The starting design is a nanobody modelled against the strands and adjoining loops of a PilZ domain-containing protein from Nitrospira.

Target sequence: MGHASKFVIRTYHRIPVRCALYYMGGEFLGKGTVMNLSRNGFRVLGDHQVVPGMQLVVRLSLPDKDEPVEIQRVVVRWVRGLLFGAKVVTMSPEGEDRIGNFLSSRLRAYCAST

Starting nanobody: ELQLVESGGGLVQAGGSLTVSCAASGDISSILVMGWSRQAPGKERELVAEIYRDGNAIYADTVKGRFTISRDNAKNTLYLQMNSLKPEDTAMYYCAAIRVRGGRLVEHWGQGTQVTVSG

Predicted starting complex, target first:
Amino acid sequence: MGHASKFVIRTYHRIPVRCALYYMGGEFLGKGTVMNLSRNGFRVLGDHQVVPGMQLVVRLSLPDKDEPVEIQRVVVRWVRGLLFGAKVVTMSPEGEDRIGNFLSSRLRAYCAST
Amino acid sequence: ELQLVESGGGLVQAGGSLTVSCAASGDISSILVMGWSRQAPGKERELVAEIYRDGNAIYADTVKGRFTISRDNAKNTLYLQMNSLKPEDTAMYYCAAIRVRGGRLVEHWGQGTQVTVSG
């Protein structure tokens, strides 16, 4: 059917996922689950309180290999309890490729199931 | 100042075992992750294993099931137990400690300890 025509692979569309991550700032180590993910941002349900504007380093677990993706810098955009939204500021080209490949794979599977 | 000192490297036969250690001293309270990386001649440095402050460990696929990372908080010492060693494990093994400053990851590295697997 025509579902693929509604999704541009290179958009910032948020894809529902359940990926483990660590988020690190200052002297704390937070652990959480990514609830949705795009090339430039994600939503996290975490175990450590954050505040808007806070800058973090993130280690994101993806299923393509055990080594996590390092996102060198994210900024917290909004907070609701332990749920927060973050925007990617700095990520290596390798990290961008891994996330891009993961999102493309998930998008194709998502579209096939509808 | 944070200092990392590796020890325990040496020559070992294929199929054998070896433990390398990394003693941390100085400003250790801000360390969030410790780990081991290795570099063989002519190759890029690769992650071997890392352990987060909460005790969770992550391993490279090439060593999973054979290597165990652990940490003795009383001694501020990181260990890598290497079993079923293969010639491909021959490398300089570097201890790393990771902290975050100003929203950026800061890595500290030791001088390395050589592991050579023969046979």

Numbering is sequential along each chain, not by an antibody scheme. In the binder's CDR2, E50 forms a salt bridge with target R59, while Y52, D54 and N56 gather around target Y22. Binder L32 in CDR1 and V100 and L105 in CDR3 cover a nonpolar patch around target M24 and V57, and the framework reaches the target's acidic D66 and E67. All structures and outcomes here are computed, and none has been measured in an experiment.

What does Y52L/R53Y do? Binder Y52 lies against target Y22 and L29 and hydrogen-bonds to target R59, while binder R53 hydrogen-bonds to the backbone of target E27.

The pair is expected to reduce affinity sharply, so the start remains the running best. The mutant cannot be placed reliably, leaving its contacts unknown. Leucine lacks tyrosine's ring and hydroxyl, and tyrosine may not replace arginine's backbone bond, so either mutation could be responsible.

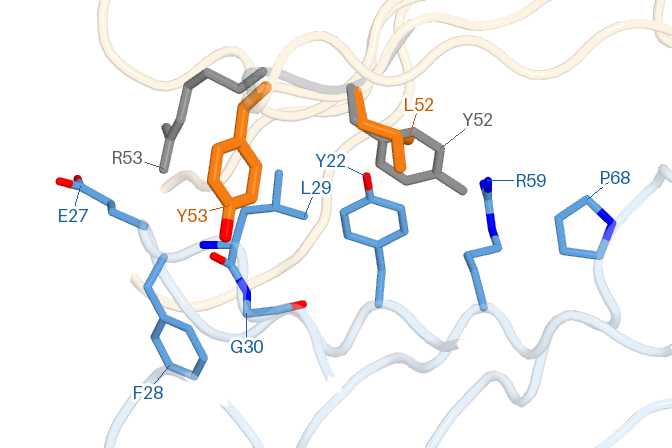
Y52L/R53Y laid onto the earlier pose, with old side chains gray, new ones orange and target residues, including Y22, E27, L29 and R59, blue. These views use one predicted model apiece and draw its polar contacts as dashes; only those that persist from model to model count as bonds in the text.

How does L32I/I58F fare, given that binder L32 touches target M24 and F28, and binder I58 rests on target P68?

Affinity is expected to fall, and the start is retained. No dependable pose emerges. Isoleucine branches closer to the backbone than leucine, and phenylalanine adds bulk, but this mutant cannot separate their effects.

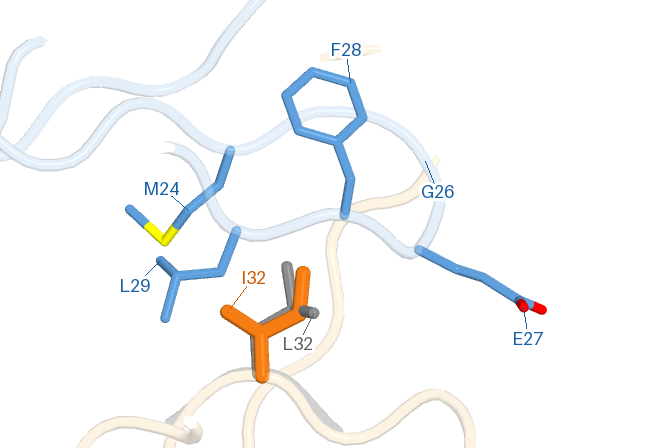
L32I beside target M24, E27 and F28.

What if the pairing is V33I/I58F? Binder V33 in CDR1 only grazes target M24, and binder I58 sits on target P68.

This combination is expected to enhance affinity and becomes the running best. Binder I33 now packs against target M24, and F58 against target E67 and P68. The pose shifts, bringing binder V100 to target G26 and binder L105 to target E70. Both larger side chains plausibly fill spare room, though neither can be credited alone. The result also casts suspicion on L32I in the previous mutant.

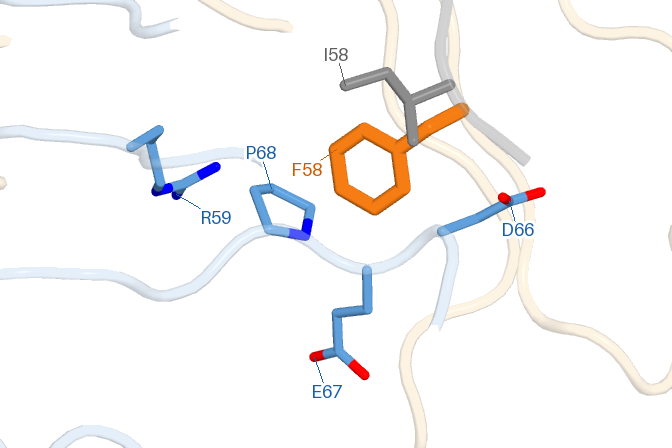
I58F with target R59, D66, E67 and P68.

Binder I33 now meets target M24, and binder N56 hydrogen-bonds to target Y22. What follows from I33W/N56V?

A large drop in affinity is predicted, and neither mutation is kept. Without a trustworthy pose, the cause is conjecture: tryptophan may overfill the space beside target M24, and valine's side chain cannot make asparagine's hydrogen bond.

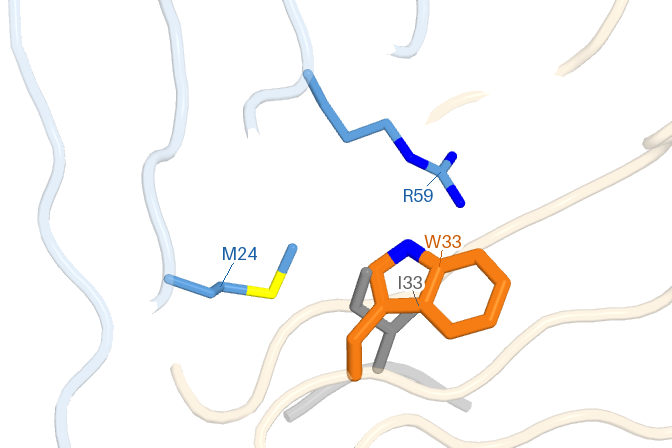
I33W near target M24 and R59.

What is the effect of L32Y alone, where the running best's leucine contacts target M24 and E27?

It is expected to reduce affinity greatly, so leucine stays. The tyrosine hydrogen-bonds to the backbone of target G26 and F28 and lies against target F28 and L29. Binder D54 gains a salt bridge to target K31, but binder R53 loses its bond to the target E27 backbone. The new polar contacts apparently fail to repay that loss and the move away from target M24.

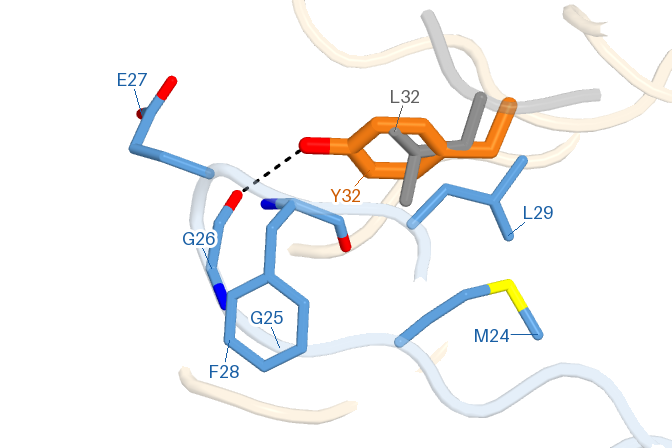
L32Y among target M24, G26, F28 and L29.

In the binder's CDR3, R101 has no lasting target contact, and R104 sits near the like charge of target R73. How does R101E/R104V compare?

Expected affinity is lower, and the running best stands. Binder V104 just brushes target V57 and Q72. Binder V100 and L105 gain contact with target M24, while L105 leaves target E70. Removing a repulsion might seem helpful, but the rearranged packing or the charge reversal at binder position 101 may outweigh it.

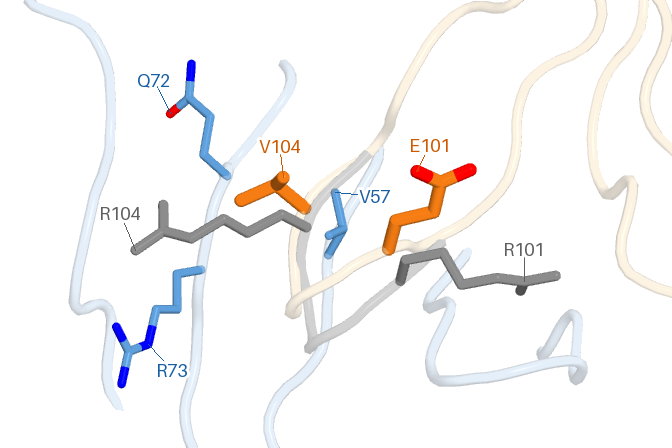
R101E/R104V with target V57, Q72 and R73.

What happens with L32V/L105F? Binder L32 touches target M24 and E27, and binder L105 touches target V57 and E70.

The prediction is a steep loss of affinity, and both leucines remain. Binder V32 keeps only target M24, F105 spreads over target M24, V57, R59 and E70, and binder R53 gains target L29. Wider contact need not mean a better fit: valine may be too short, or the phenyl ring may crowd its charged neighbours.

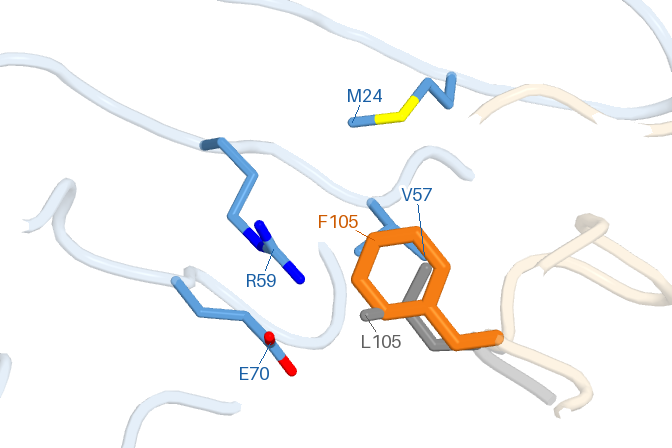
L105F amid target M24, V57, R59 and E70.

Binder D54 packs against and hydrogen-bonds to target Y22, while binder F58 covers target E67 and P68. Where does D54V/F58N rank?

It falls far below the running best in expected affinity and is set aside. Its placement is uncertain. Valine cannot accept the side-chain hydrogen bond, and asparagine offers proline little nonpolar surface, so both parts of the interface may suffer.

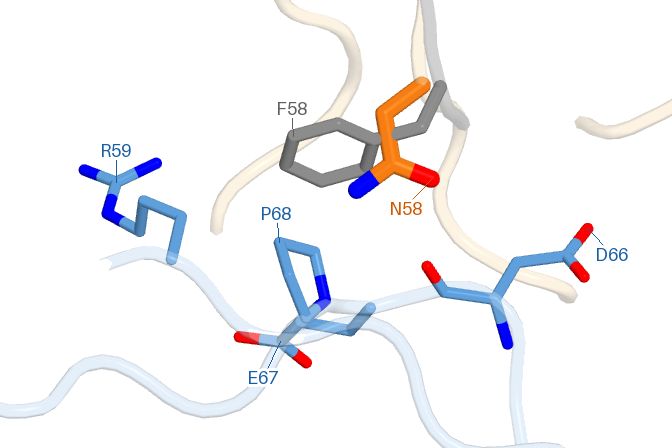
F58N laid onto the earlier pose, near target D66, E67 and P68.

How does V100W affect a CDR3 position that nestles against target G25, G26 and V57?

This mutation is expected to reduce affinity severely, and valine is retained. The mutant has no reliable pose. A likely explanation is that valine sits so close to the target backbone at these glycines that a bulky indole ring has nowhere to go.

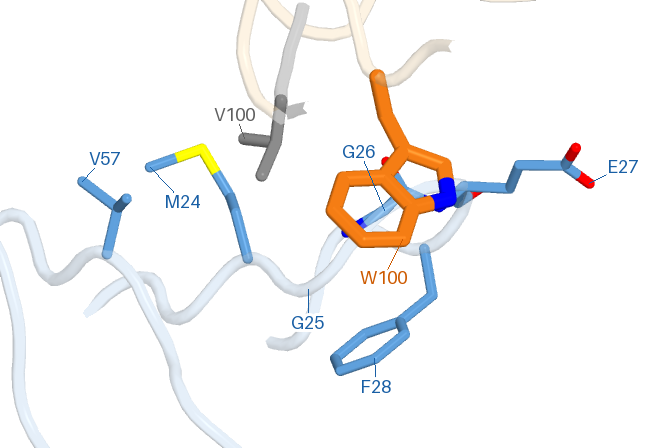
V100W overlaid on the earlier pose, with target M24, G25, G26 and V57.

What comes of I98D/R104Y, when binder I98 in CDR3 only skims target R59 and binder R104 lies near target R73?

Much weaker binding is predicted, so the pair is dropped. Yet binder D98 forms a salt bridge with target R59, and Y104 leans on target R73. Binder V100 gains target M24 as binder L105 loses target E70. These contacts do not readily explain the result, though stripping water from aspartate may cost more than its bridge returns.

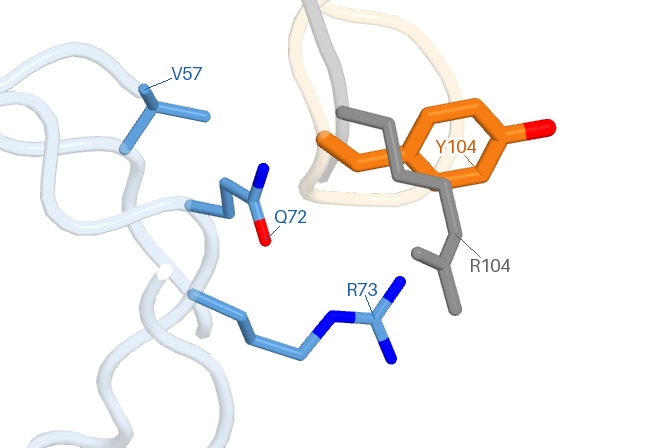
R104Y beside target V57, Q72 and R73.

What about Y52L/L105I? Binder Y52 contacts target Y22 and L29 and hydrogen-bonds to target R59, and binder L105 lies on target V57 and E70.

Affinity is expected to drop heavily, leaving the running best unchanged. No pose can be trusted. Both mutants containing Y52L fare badly, which suggests that the aromatic ring matters, although each carries another mutation that could contribute.

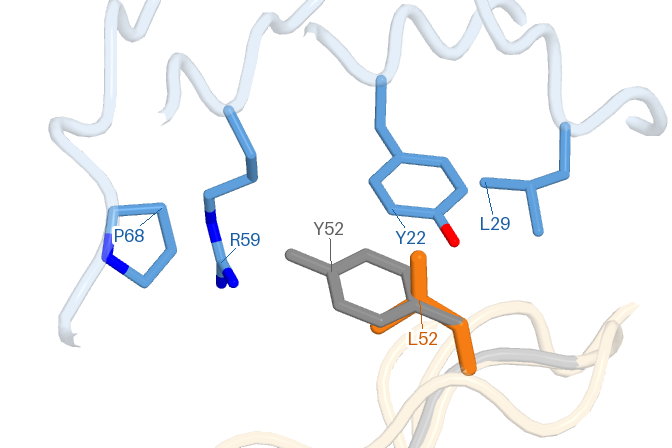
Y52L superimposed on the earlier pose, with target Y22, L29 and R59.

Binder I28 in CDR1 makes no persistent target contact, and binder I98 scarcely reaches target R59. What does I28T/I98F bring?

The pair is expected to enhance affinity and is carried forward as the running best. Neither new residue touches the target steadily. Binder V100 gains target M24, while binder Y52 loses its hydrogen bond to target R59 and binder L105 leaves target E70. The contacts do not account for the gain, which might arise from loop shape.

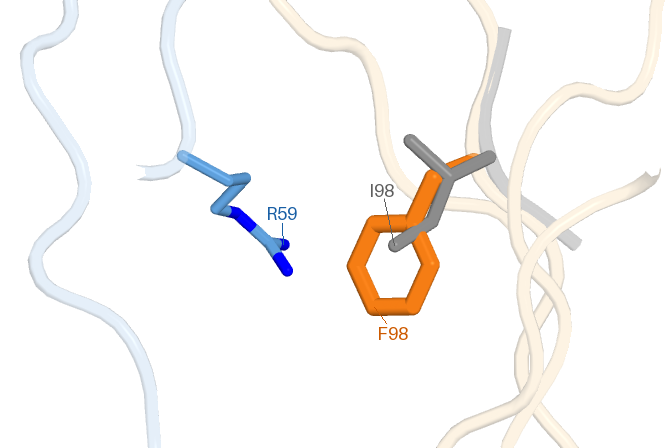
I98F with target R59.

How does L32R/F58I turn out? In the running best, L32 rests on target M24, and F58 spans target D66, E67 and P68.

A large reduction in affinity is expected, and the mutant is discarded. Binder R32 still meets target M24 and hydrogen-bonds to the target G26 backbone, but I58 only grazes target D66 and P68. Target D66 loses a hydrogen bond from the binder's Y59 backbone and now lies near the like charge of binder D61. Binder I33 replaces Y52 against target R59, and binder V100 leaves target G26. Removing the ring may loosen the hold on the acidic loop, while arginine may suit the nonpolar patch poorly.

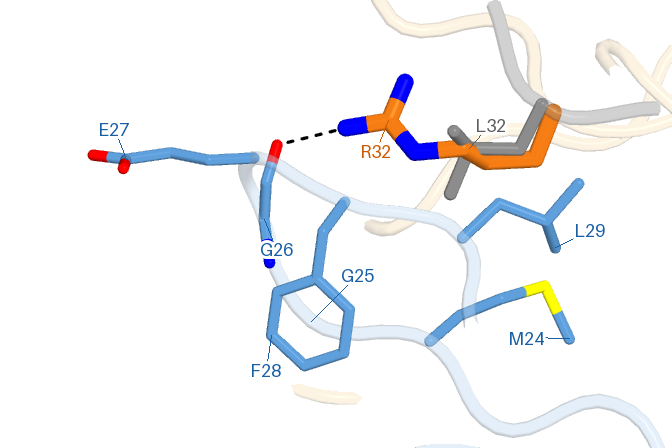
L32R near target M24, G26 and E27.

Binder F98 has no steady partner on the target. What happens when F98I restores the starting residue there?

It is expected to reduce affinity substantially, so F98 stays. Binder I98 lightly touches target R59, and binder Y52 regains its hydrogen bond to that arginine. Because binder T28 is still present, this comparison isolates the value of phenylalanine, which may support the conformation of CDR3 from within the nanobody.

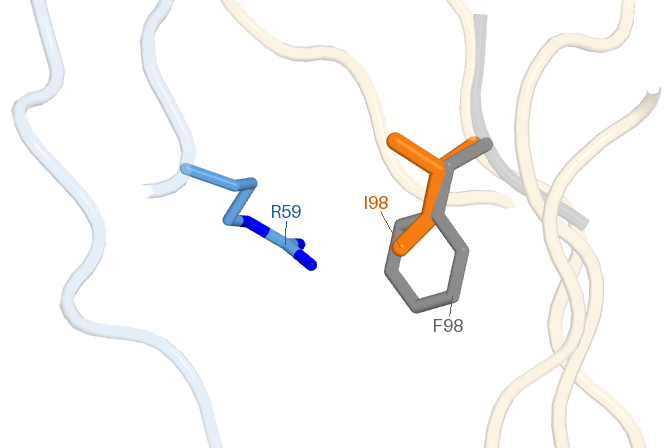
F98I alongside target R59.

What results from L32I/R104G, with binder L32 on target M24 and binder R104 in glancing contact with target V57 and R73?

Predicted affinity declines, and the running best holds. Binder I32 touches target M24 and L29, and G104 skims target V57. Binder Y52 hydrogen-bonds to target R59, and binder F58 trades target E67 for Y22. Isoleucine's branching may nudge the interface, or glycine may make CDR3 too flexible.

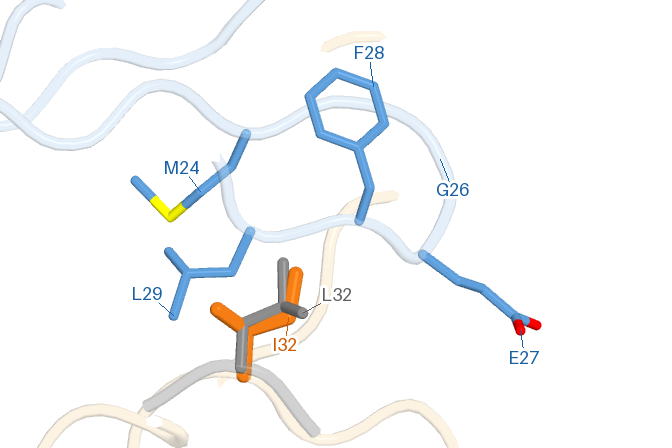
L32I with target M24, F28 and L29.

Binder E50 makes a salt bridge with target R59, and binder D54 hydrogen-bonds to target Y22 while touching it and target L29. How does E50Y/D54Q perform?

Binding is expected to weaken greatly, and both acids are kept. The mutant's pose is unresolved. Tyrosine removes the charge facing the arginine, and the longer glutamine may misplace the hydrogen bond, so either could explain the loss.

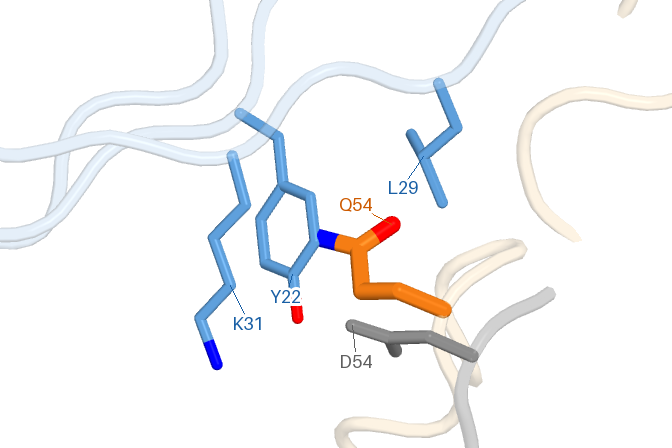
D54Q laid onto the earlier pose, beside target Y22, L29 and K31.

What does E107R do at a binder CDR3 position with no regular target contact?

It is expected to enhance affinity and joins the running best. Binder R107 makes no steady contact either, though binder L32 gains target E27. The charge reversal may act through loop conformation or longer-range electrostatics, but the contacts leave the cause open.

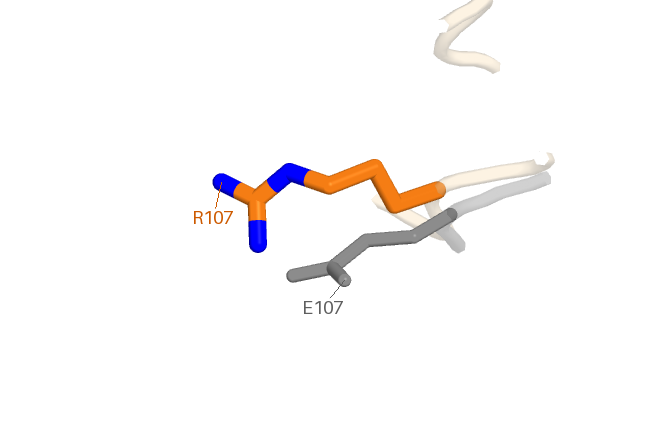
E107R, with no target residue close enough to be drawn.

The best design overall carries I28T/V33I/I58F/I98F/E107R. Its interface is modelled with confidence, and its predicted affinity is far above that of the start.

Final nanobody: ELQLVESGGGLVQAGGSLTVSCAASGDTSSILIMGWSRQAPGKERELVAEIYRDGNAFYADTVKGRFTISRDNAKNTLYLQMNSLKPEDTAMYYCAAFRVRGGRLVRHWGQGTQVTVSG

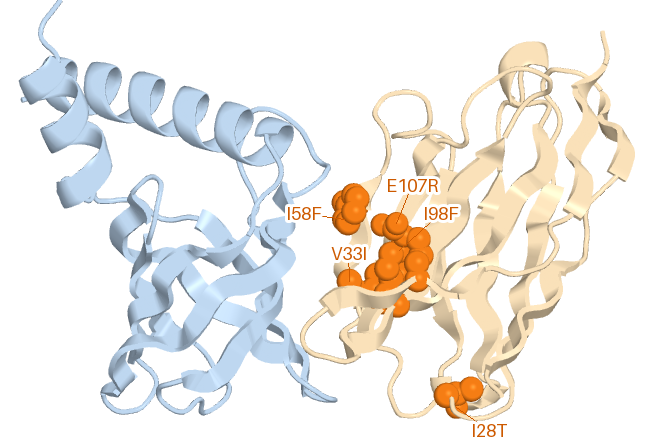
The final complex, with the target pale blue, the binder pale orange and side chains that differ from the start as orange spheres.

Against this target, the predictions favor a CDR2 that combines polar partners with aromatic packing. That means an acid at binder position 50 for target R59, a tyrosine at 52 against target Y22, L29 and R59, and short hydrogen-bonding residues at 54 and 56 for target Y22. Binder R53 holds the target E27 backbone, while binder F58, supported by L47, K64 and the Y59 backbone, covers the target loop from D66 to P68.

Around target M24 and V57, they favor moderately sized aliphatic side chains: binder L32, I33, V100 and L105. Binder F98 and R107 are also preferred, despite lacking steady target contacts. The clearest things to avoid in the binder are tyrosine at 32, tryptophan at 100 and a return to isoleucine at 98. Paired mutations argue more tentatively against other replacements of L32 or R104 and against stripping CDR2 of its rings or polar groups. An extra hydrogen bond or salt bridge is not, by itself, a sign of higher predicted affinity.